# Side-chain substitutions in a nanobody against a bacterial mRNA interferase

The surface this nanobody covers on its target, a bacterial mRNA interferase, is made mostly of loops, with a small contribution from strands. It mixes charged side chains with small and nonpolar ones.

Target sequence: MTLRIDHGALLVADLSPRRGTEAGKLRPVVVLQTDLLNRTGHPSTWVVPCTTRLTGESLLRVCLPAGSAGNDRECEVMIDQSRAVDNRRLRRRLGQLPPALLREVKEKIRRLGDL

Starting nanobody: QVQLQESGGGLVQPGGSLRLSCAASGFTISSYMMYWVRQAPEKGLEWVSTITQDGSAKYYKDSVKGRFTVSRDNAKNTLYLQMNSLKPEDAAQYYCARSNHEQAGSYYRGQGTQVTVSS

Co-folded model of the target and the binder:
């Protein structure tokens, strides 16, 4: 029954932490956190959220075609929106990014961090 | 103006086959990923299959994997769905779709083509 948190997994997360009091907004997120930390049971996870508001922009977005990672709609990984979230916000696993798409996400994250 | 027109539906017995076509106009399909989705009566829209711009990757809903094959002919600006071993649960209105990057979150689709599987 434990949620599997793996590097490159696509999960559903509740990302409405703002005091807003509405039912939370559920959003796909890509797990960026290394499995070295994930396997320790670390209580937070570094993630990159996705949106279905498609722009076609490629500098700060990576497209996940419908079905590519267990997502049933095309979405874009928002490279500039990475954040750590408490594991209690992670709700379920959709699947795993294909290696090529995960590599593209990691490449753009590295560039954003000037690494 | 983006237009999609589906065809090739019909009535088939369980275990039978159909080939759906989607003729595109107003855009060049080679520039876009294309989708097949379906809707049974009083049900929501269900994703069925995806094909990338050059056809190098294809994705399927688990329940149709191994039975359905998506393909494209970019020279004819046409998308196809080969449906084999049809089951009653596959009966639905089938649509091809393309994302609308000009209005984020929306999709273009046609009027659909009906697939009916007799019991």
């Amino acid at each position: 029954m434990t949620l599997r948190i793996d590097h490159g997994a696509l999960l559903v997360a509740d990302l409405s932490p703002r005091r807003g009091t509405e039912a939370g907004k559920l959003r796909p997120v890509v797990v960026l956190q290394t499995d070295l930390l994930n396997r320790t049971g670390h209580p937070s996870t570094w993630v990159v959220p996705c949106t279905t508001r498609l722009t076609g922009e490629s500098l700060l977005r990576v497209c996940l075609p419908a079905g590519s990672a267990g997502n049933d709609r095309e979405c874009e990984v928002m490279i500039d929106q990475s954040r750590a979230v408490d594991n209690r916000r992670l709700r379920r696993r959709l699947g795993q990014l294909p290696p090529a798409l995960l590599r593209e996400v990691k490449e753009k994250i590295r560039r954003l961090g000037d690494l | 103006q983006v237009q999609l027109q589906e065809s090739g539906g019909g009535l088939v017995q369980p275990g039978g086959s159909l080939r759906l076509s989607c003729a595109a106009s107003g855009f060049t399909i080679s520039s876009y990923m294309m989708y097949w989705v379906r809707q049974a009566p009083e049900k929501g829209l269900e994703w069925v299959s995806t094909i990338t711009q050059d056809g190098s990757a294809k994705y399927y809903k688990d329940s149709v994997k191994g039975r359905f094959t998506v393909s494209r002919d970019n020279a004819k600006n046409t998308l196809y769905l080969q449906m084999n071993s049809l089951k009653p649960e596959d009966a639905a209105q089938y649509y091809c779709a393309r994302s609308n990057h000009e209005q984020a979150g929306s999709y273009y689709r046609g009027q659909g083509t009906q697939v009916t599987v007799s019991s």

Every structure and outcome here is computed, and none rests on a binding measurement. Residues are numbered sequentially along each chain, without an antibody numbering scheme. Each mutant is made from, and compared with, the working design: the best variant up to that point.

## p.Tyr35Ile

The binder's Tyr35, in CDR1, rests against target Ala66 and Glu74 and hydrogen-bonds to the glutamate. After p.Tyr35Ile, how well is the nanobody predicted to bind?

Probably far less well than before, so tyrosine stays. The mutant has no reliable placement on the target. Isoleucine is shorter and has no hydroxyl, which likely costs both the packing and the hydrogen bond.

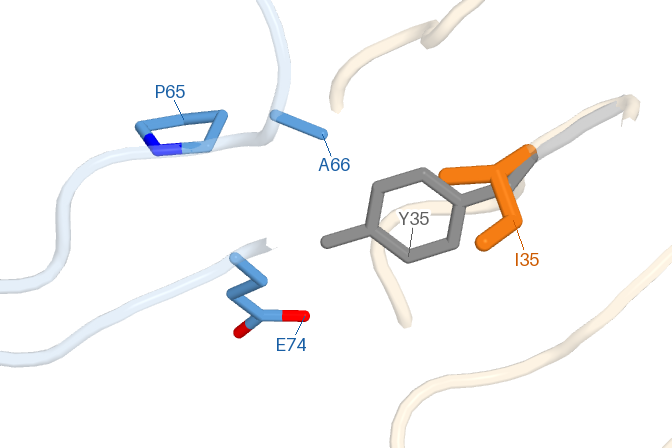
The p.Tyr35Ile mutant is laid onto the earlier design's pose, with the old side chain in gray, the new one in orange, and target Pro65, Ala66 and Glu74 in blue. These views use one predicted model apiece and draw its polar contacts as dashes; a bond that most other predictions lack is treated as absent in the text.

## p.Ser99Ile

Ser99, in the binder's CDR3, also hydrogen-bonds to target Glu74. Would p.Ser99Ile be expected to help or hurt the interaction?

Hurt, and badly. No convincing complex emerges, and serine is kept. Isoleucine's side chain cannot donate a hydrogen bond and would presumably push hydrocarbon against a charged group.

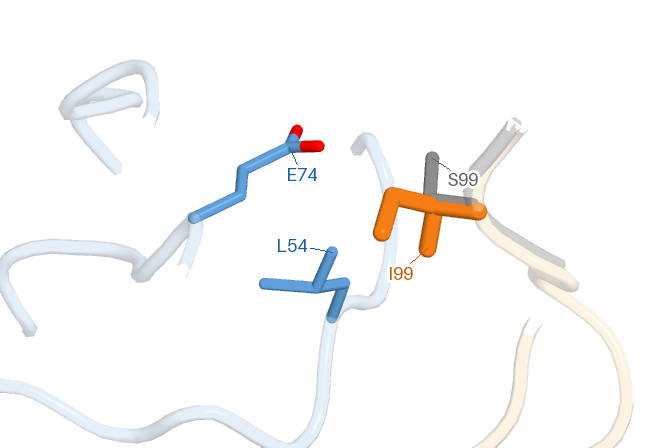
The p.Ser99Ile mutant is overlaid on the earlier pose, beside target Leu54 and Glu74.

## p.Tyr107Gln

The binder's Tyr107, also in CDR3, only brushes target Arg73 and Glu74. Hypothetically, would p.Tyr107Gln make predicted binding worse or better?

Worse, and the substitution is dropped. The nanobody's position becomes uncertain. Such light contacts do not readily explain the loss, though the ring may help support the CDR3 loop.

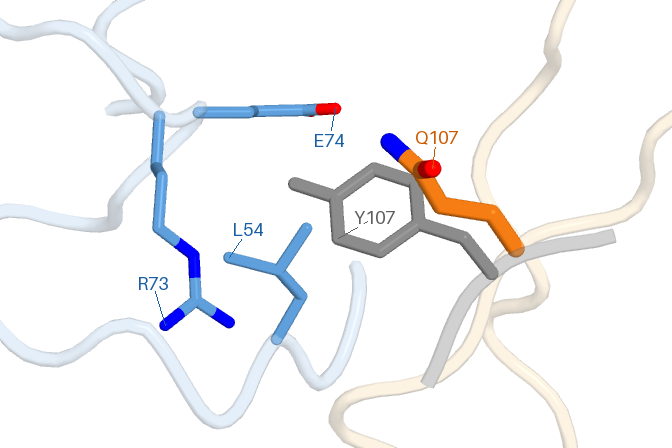
The p.Tyr107Gln site is shown with target Leu54, Arg73 and Glu74.

## p.Ala104Gly

In the binder's CDR3, Ala104 lies against target Arg53. What is the computed verdict on p.Ala104Gly: a help, a hindrance or neither?

A large help, and this mutant becomes the working design. Gly104 only grazes target Thr52, Arg53 and Leu54, but the binder's His101 gains contact with target Thr55 and Gly56. Meanwhile, binder Met33 loses its packing against target Glu74, as does binder Tyr59 against target Pro65. Removing the methyl group may give CDR3 the room or backbone freedom to settle along the target loop.

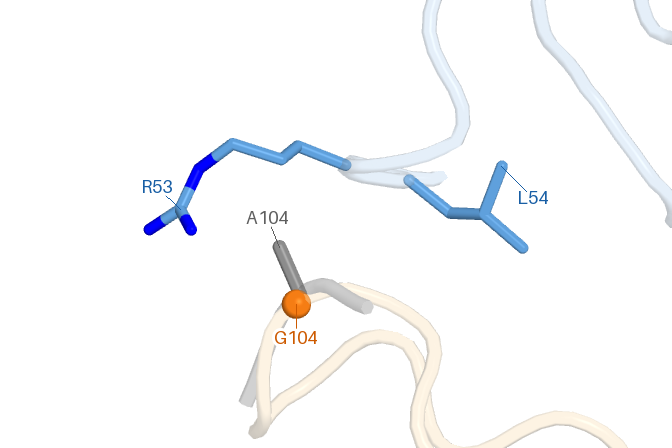
The p.Ala104Gly site appears next to target Arg53 and Leu54.

## p.Tyr35Met

The binder's Tyr35 still touches target Ala66 and hydrogen-bonds to Glu74. How well is the nanobody expected to bind after p.Tyr35Met?

Probably much less well, so tyrosine remains. No dependable binding arrangement is found. Methionine is longer and more flexible than isoleucine, yet it too fails, suggesting that nonpolar bulk cannot replace a hydroxyl-bearing ring here.

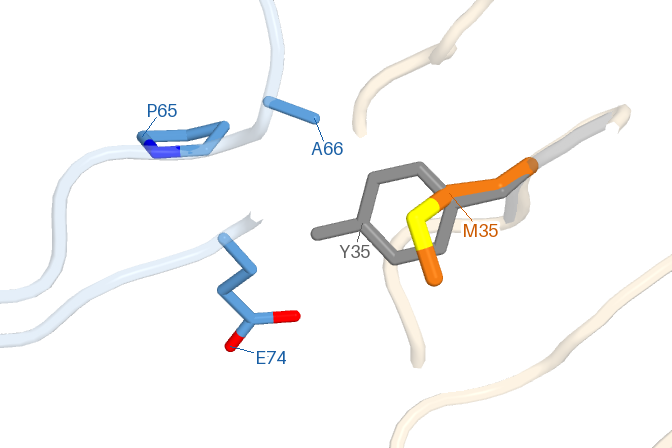
The p.Tyr35Met mutant is placed on the earlier pose, with target Pro65, Ala66 and Glu74.

## p.Gly104Phe

The binder's Gly104 makes faint contact with target Thr52, Arg53 and Leu54. Would p.Gly104Phe help or hurt the modelled interaction?

Hurt, by a wide margin, and glycine is retained. The mutant cannot be placed with confidence. Since glycine also outperforms alanine, this position probably has little room for a side chain, or needs a backbone shape that glycine adopts most easily.

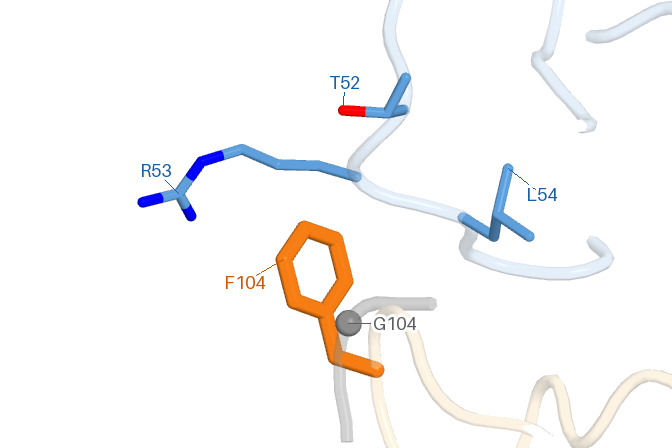
The p.Gly104Phe site is drawn with target Thr52, Arg53 and Leu54.

## p.Ser99Arg

The binder's Ser99 keeps its hydrogen bond to target Glu74. Would p.Ser99Arg make the nanobody a worse or a better predicted binder?

Far worse, so serine stays. The complex has no well-defined arrangement. Arginine could in principle pair with glutamate, but its failure alongside isoleucine's suggests a tight space suited to a small hydrogen-bond donor.

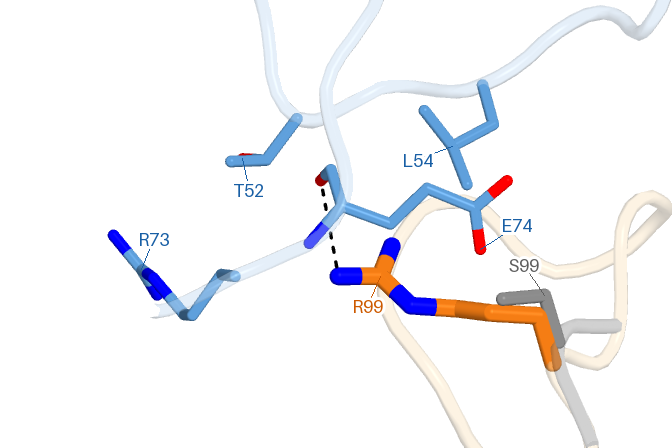
The p.Ser99Arg site is seen among target Thr52, Leu54, Arg73 and Glu74.

## p.Gly105Phe

Gly105, in the binder's CDR3, skims target Thr52, Leu54 and Arg73. Is p.Gly105Phe predicted to be a help, a hindrance or neither?

A major hindrance, and it is not carried forward. Phe105 does lean on target Arg53, but binder His101 loses contact with target Thr55. The ring may gain its own contact at the price of disturbing the rest of the loop.

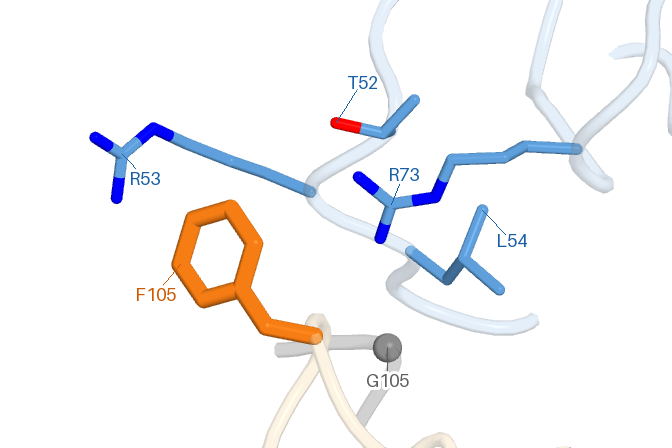
The p.Gly105Phe site is shown with target Thr52, Arg53, Leu54 and Arg73.

## p.His101Trp

His101, in the binder's CDR3, lies along target Leu54, Thr55 and Gly56. After p.His101Trp, how well does the modelled nanobody bind?

Probably less well than before, and the working design is unchanged. Tryptophan touches the same residues, so the contacts do not explain the decline. Its larger ring system may fit less comfortably.

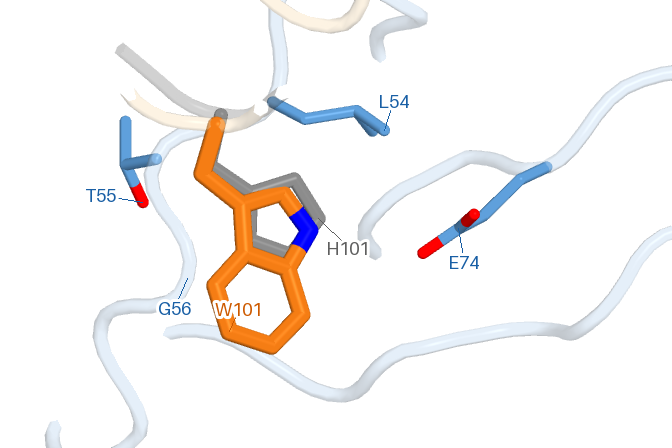
The p.His101Trp site appears with target Leu54, Thr55, Gly56 and Glu74.

## p.Met33Ile

Met33, in the binder's CDR1, sits against target Pro65. Would p.Met33Ile help or hurt the predicted interaction?

Help, and Ile33 joins Gly104 in the working design. It meets the same proline, so no new contact accounts for the gain. A branched, less flexible side chain may give up less freedom when it settles against the proline ring.

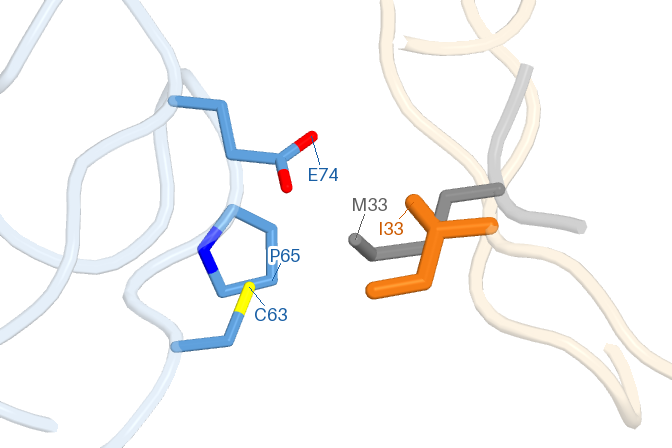
The p.Met33Ile site is drawn beside target Cys63, Pro65 and Glu74.

## p.His101Tyr

The binder's His101 still covers target Leu54, Thr55 and Gly56. Hypothetically, would p.His101Tyr leave computed binding worse or better?

Better, and the working design takes on Tyr101. The tyrosine keeps those contacts and also reaches target Glu74, touching it and forming a hydrogen bond. The likely advantage is a ring that covers the target loop while extending a hydroxyl to the carboxylate, a bond neither histidine nor tryptophan makes here.

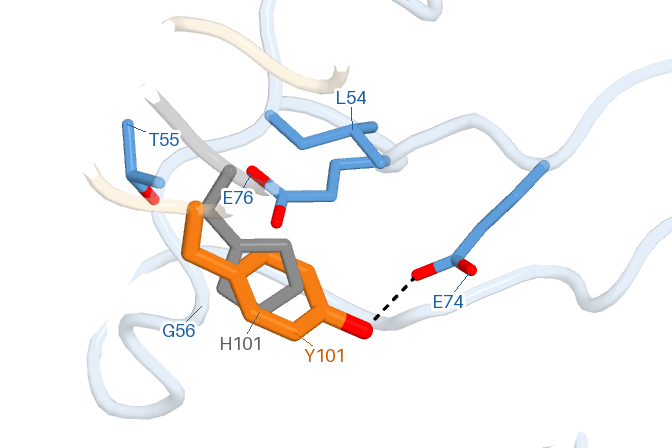
The p.His101Tyr site is shown with target Leu54, Thr55, Gly56, Glu74 and Glu76.

## p.Tyr59Lys

Tyr59, in the binder's CDR2, rests on target Gly67 and Ser68. What is the verdict on p.Tyr59Lys for predicted binding: a help, a hindrance or neither?

A severe hindrance, so tyrosine is kept. The mutant finds no trustworthy position on the target. Small residues leave the target's backbone exposed, and a flat ring probably covers it better than a flexible, charged chain.

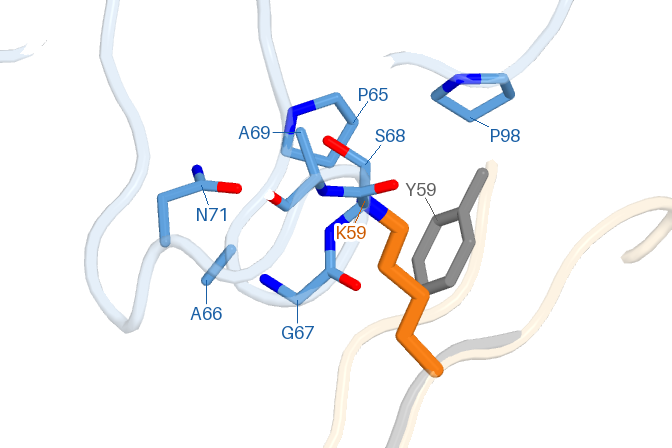
The p.Tyr59Lys mutant is laid onto the earlier pose, near target residues including Pro65, Gly67, Ser68 and Pro98.

## p.Tyr101Ser

The binder's Tyr101 spans target Leu54, Thr55 and Gly56 and hydrogen-bonds to Glu74. How well is the nanobody predicted to bind after p.Tyr101Ser?

Probably far less well, and Tyr101 stays. The nanobody shifts, leaving Ser101 with only a glancing contact to target Arg4. A hydrogen bond between the backbones of binder Gly104 and target Leu54, present in the working design, also disappears. Serine retains a hydroxyl but apparently lacks the reach and surface to hold CDR3 in place.

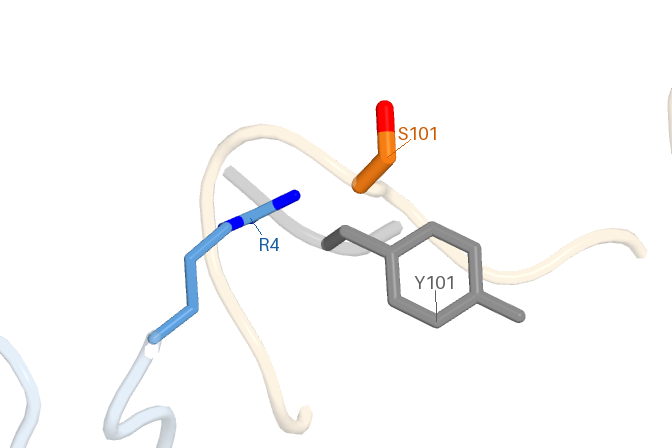
The p.Tyr101Ser site is shown near target Arg4, with the old binder laid onto the new pose.

## p.Tyr59Thr

The ring of binder Tyr59 lies over target Gly67 and Ser68. Is p.Tyr59Thr expected to help or hurt the interaction?

Hurt, greatly, and the mutant is set aside. As with lysine, the bound arrangement is unresolved. Threonine is uncharged and has a hydroxyl, so the shared problem is probably loss of the broad ring.

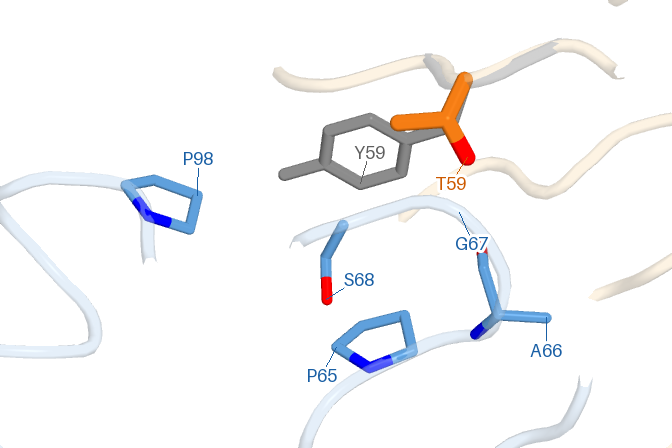
The p.Tyr59Thr mutant is overlaid on the earlier pose, with target Pro65, Ala66, Gly67, Ser68 and Pro98.

## p.Tyr101Phe

Binder Tyr101 lies against target Leu54, Thr55 and Gly56, with its hydroxyl bonded to Glu74. Would p.Tyr101Phe make modelled binding worse or better?

Worse, though the loss is smaller than with serine, and tyrosine is retained. Phenylalanine preserves the contacts from Leu54 to Gly56 but no longer engages Glu74. Only the hydroxyl is removed, which suggests that its hydrogen bond adds to what the ring provides.

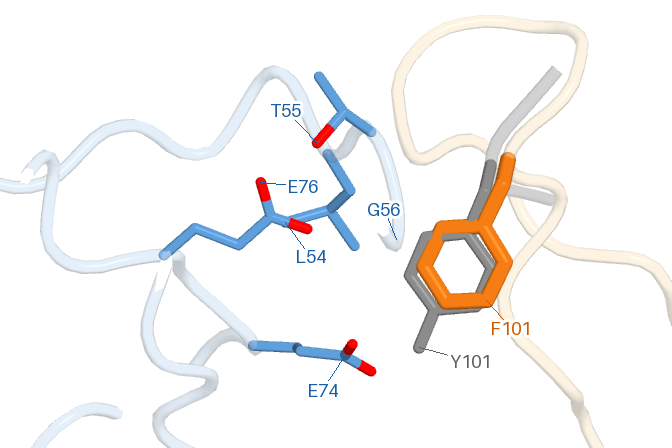
The p.Tyr101Phe site appears with target Leu54, Thr55, Gly56, Glu74 and Glu76.

## p.Tyr35Ile alongside Ile33, Tyr101 and Gly104

Binder Tyr35 still contacts target Ala66 and Glu74, and now shares that glutamate as a hydrogen-bond partner with binder Tyr101. In this setting, is p.Tyr35Ile a predicted help, a hindrance or neither?

A large hindrance again, so Tyr35 remains. No reliable complex results, suggesting that the gains elsewhere cannot make up for this tyrosine.

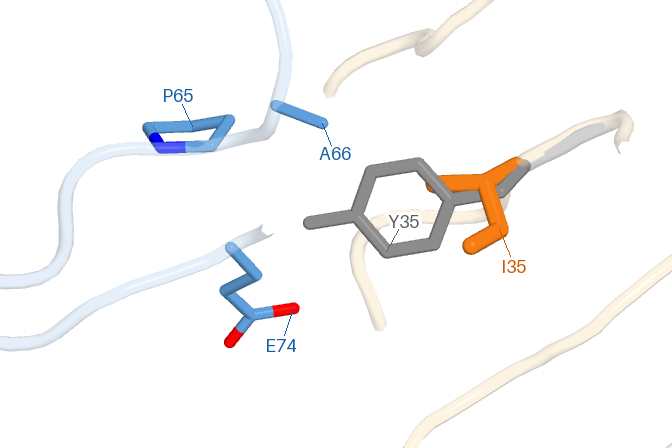
The p.Tyr35Ile mutant is superimposed on the earlier pose, beside target Pro65, Ala66 and Glu74.

## The resulting design

The best variant of the series carries p.Met33Ile, p.His101Tyr and p.Ala104Gly. It is predicted to bind far better than the starting nanobody, and its interface is modelled with confidence.

Final nanobody: QVQLQESGGGLVQPGGSLRLSCAASGFTISSYIMYWVRQAPEKGLEWVSTITQDGSAKYYKDSVKGRFTVSRDNAKNTLYLQMNSLKPEDAAQYYCARSNYEQGGSYYRGQGTQVTVSS

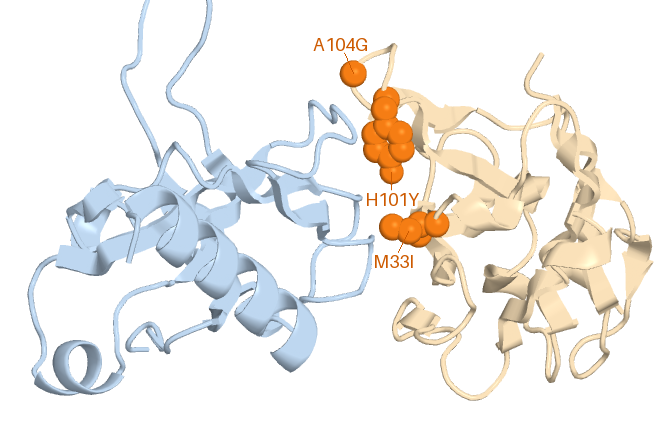
The whole final complex has the target in pale blue and the binder in pale orange, with orange spheres marking the side chains that differ from the start.

## What does this target want from a binder?

The predictions favor hydroxyl groups around target Glu74, supplied by the binder's Tyr35, Ser99 and Tyr101. Size appears to matter as well: position 99 does best with small serine, while 35 and 101 do best with tyrosine. The ring at 101 also covers target Leu54 to Gly56.

Along the target loop from Pro65 to Ser68, they favor a compact, branched isoleucine at binder position 33 and a tyrosine ring at 59. The binder's framework Trp47 lies against target Ala66, Gly67 and Asp72, and binder Thr50 hydrogen-bonds to the Ala66 backbone, though neither is varied here.

In CDR3, they favor glycine at 104 and 105, whose backbones hydrogen-bond to target Leu54 and Arg73 respectively in the final design. They also favor keeping binder Tyr107, which rests against that arginine.

The predictions argue against bulky side chains at binder positions 99, 104 and 105, against tryptophan at 101, and against trading the tyrosines at 35, 59, 101 and 107 for nonaromatic residues.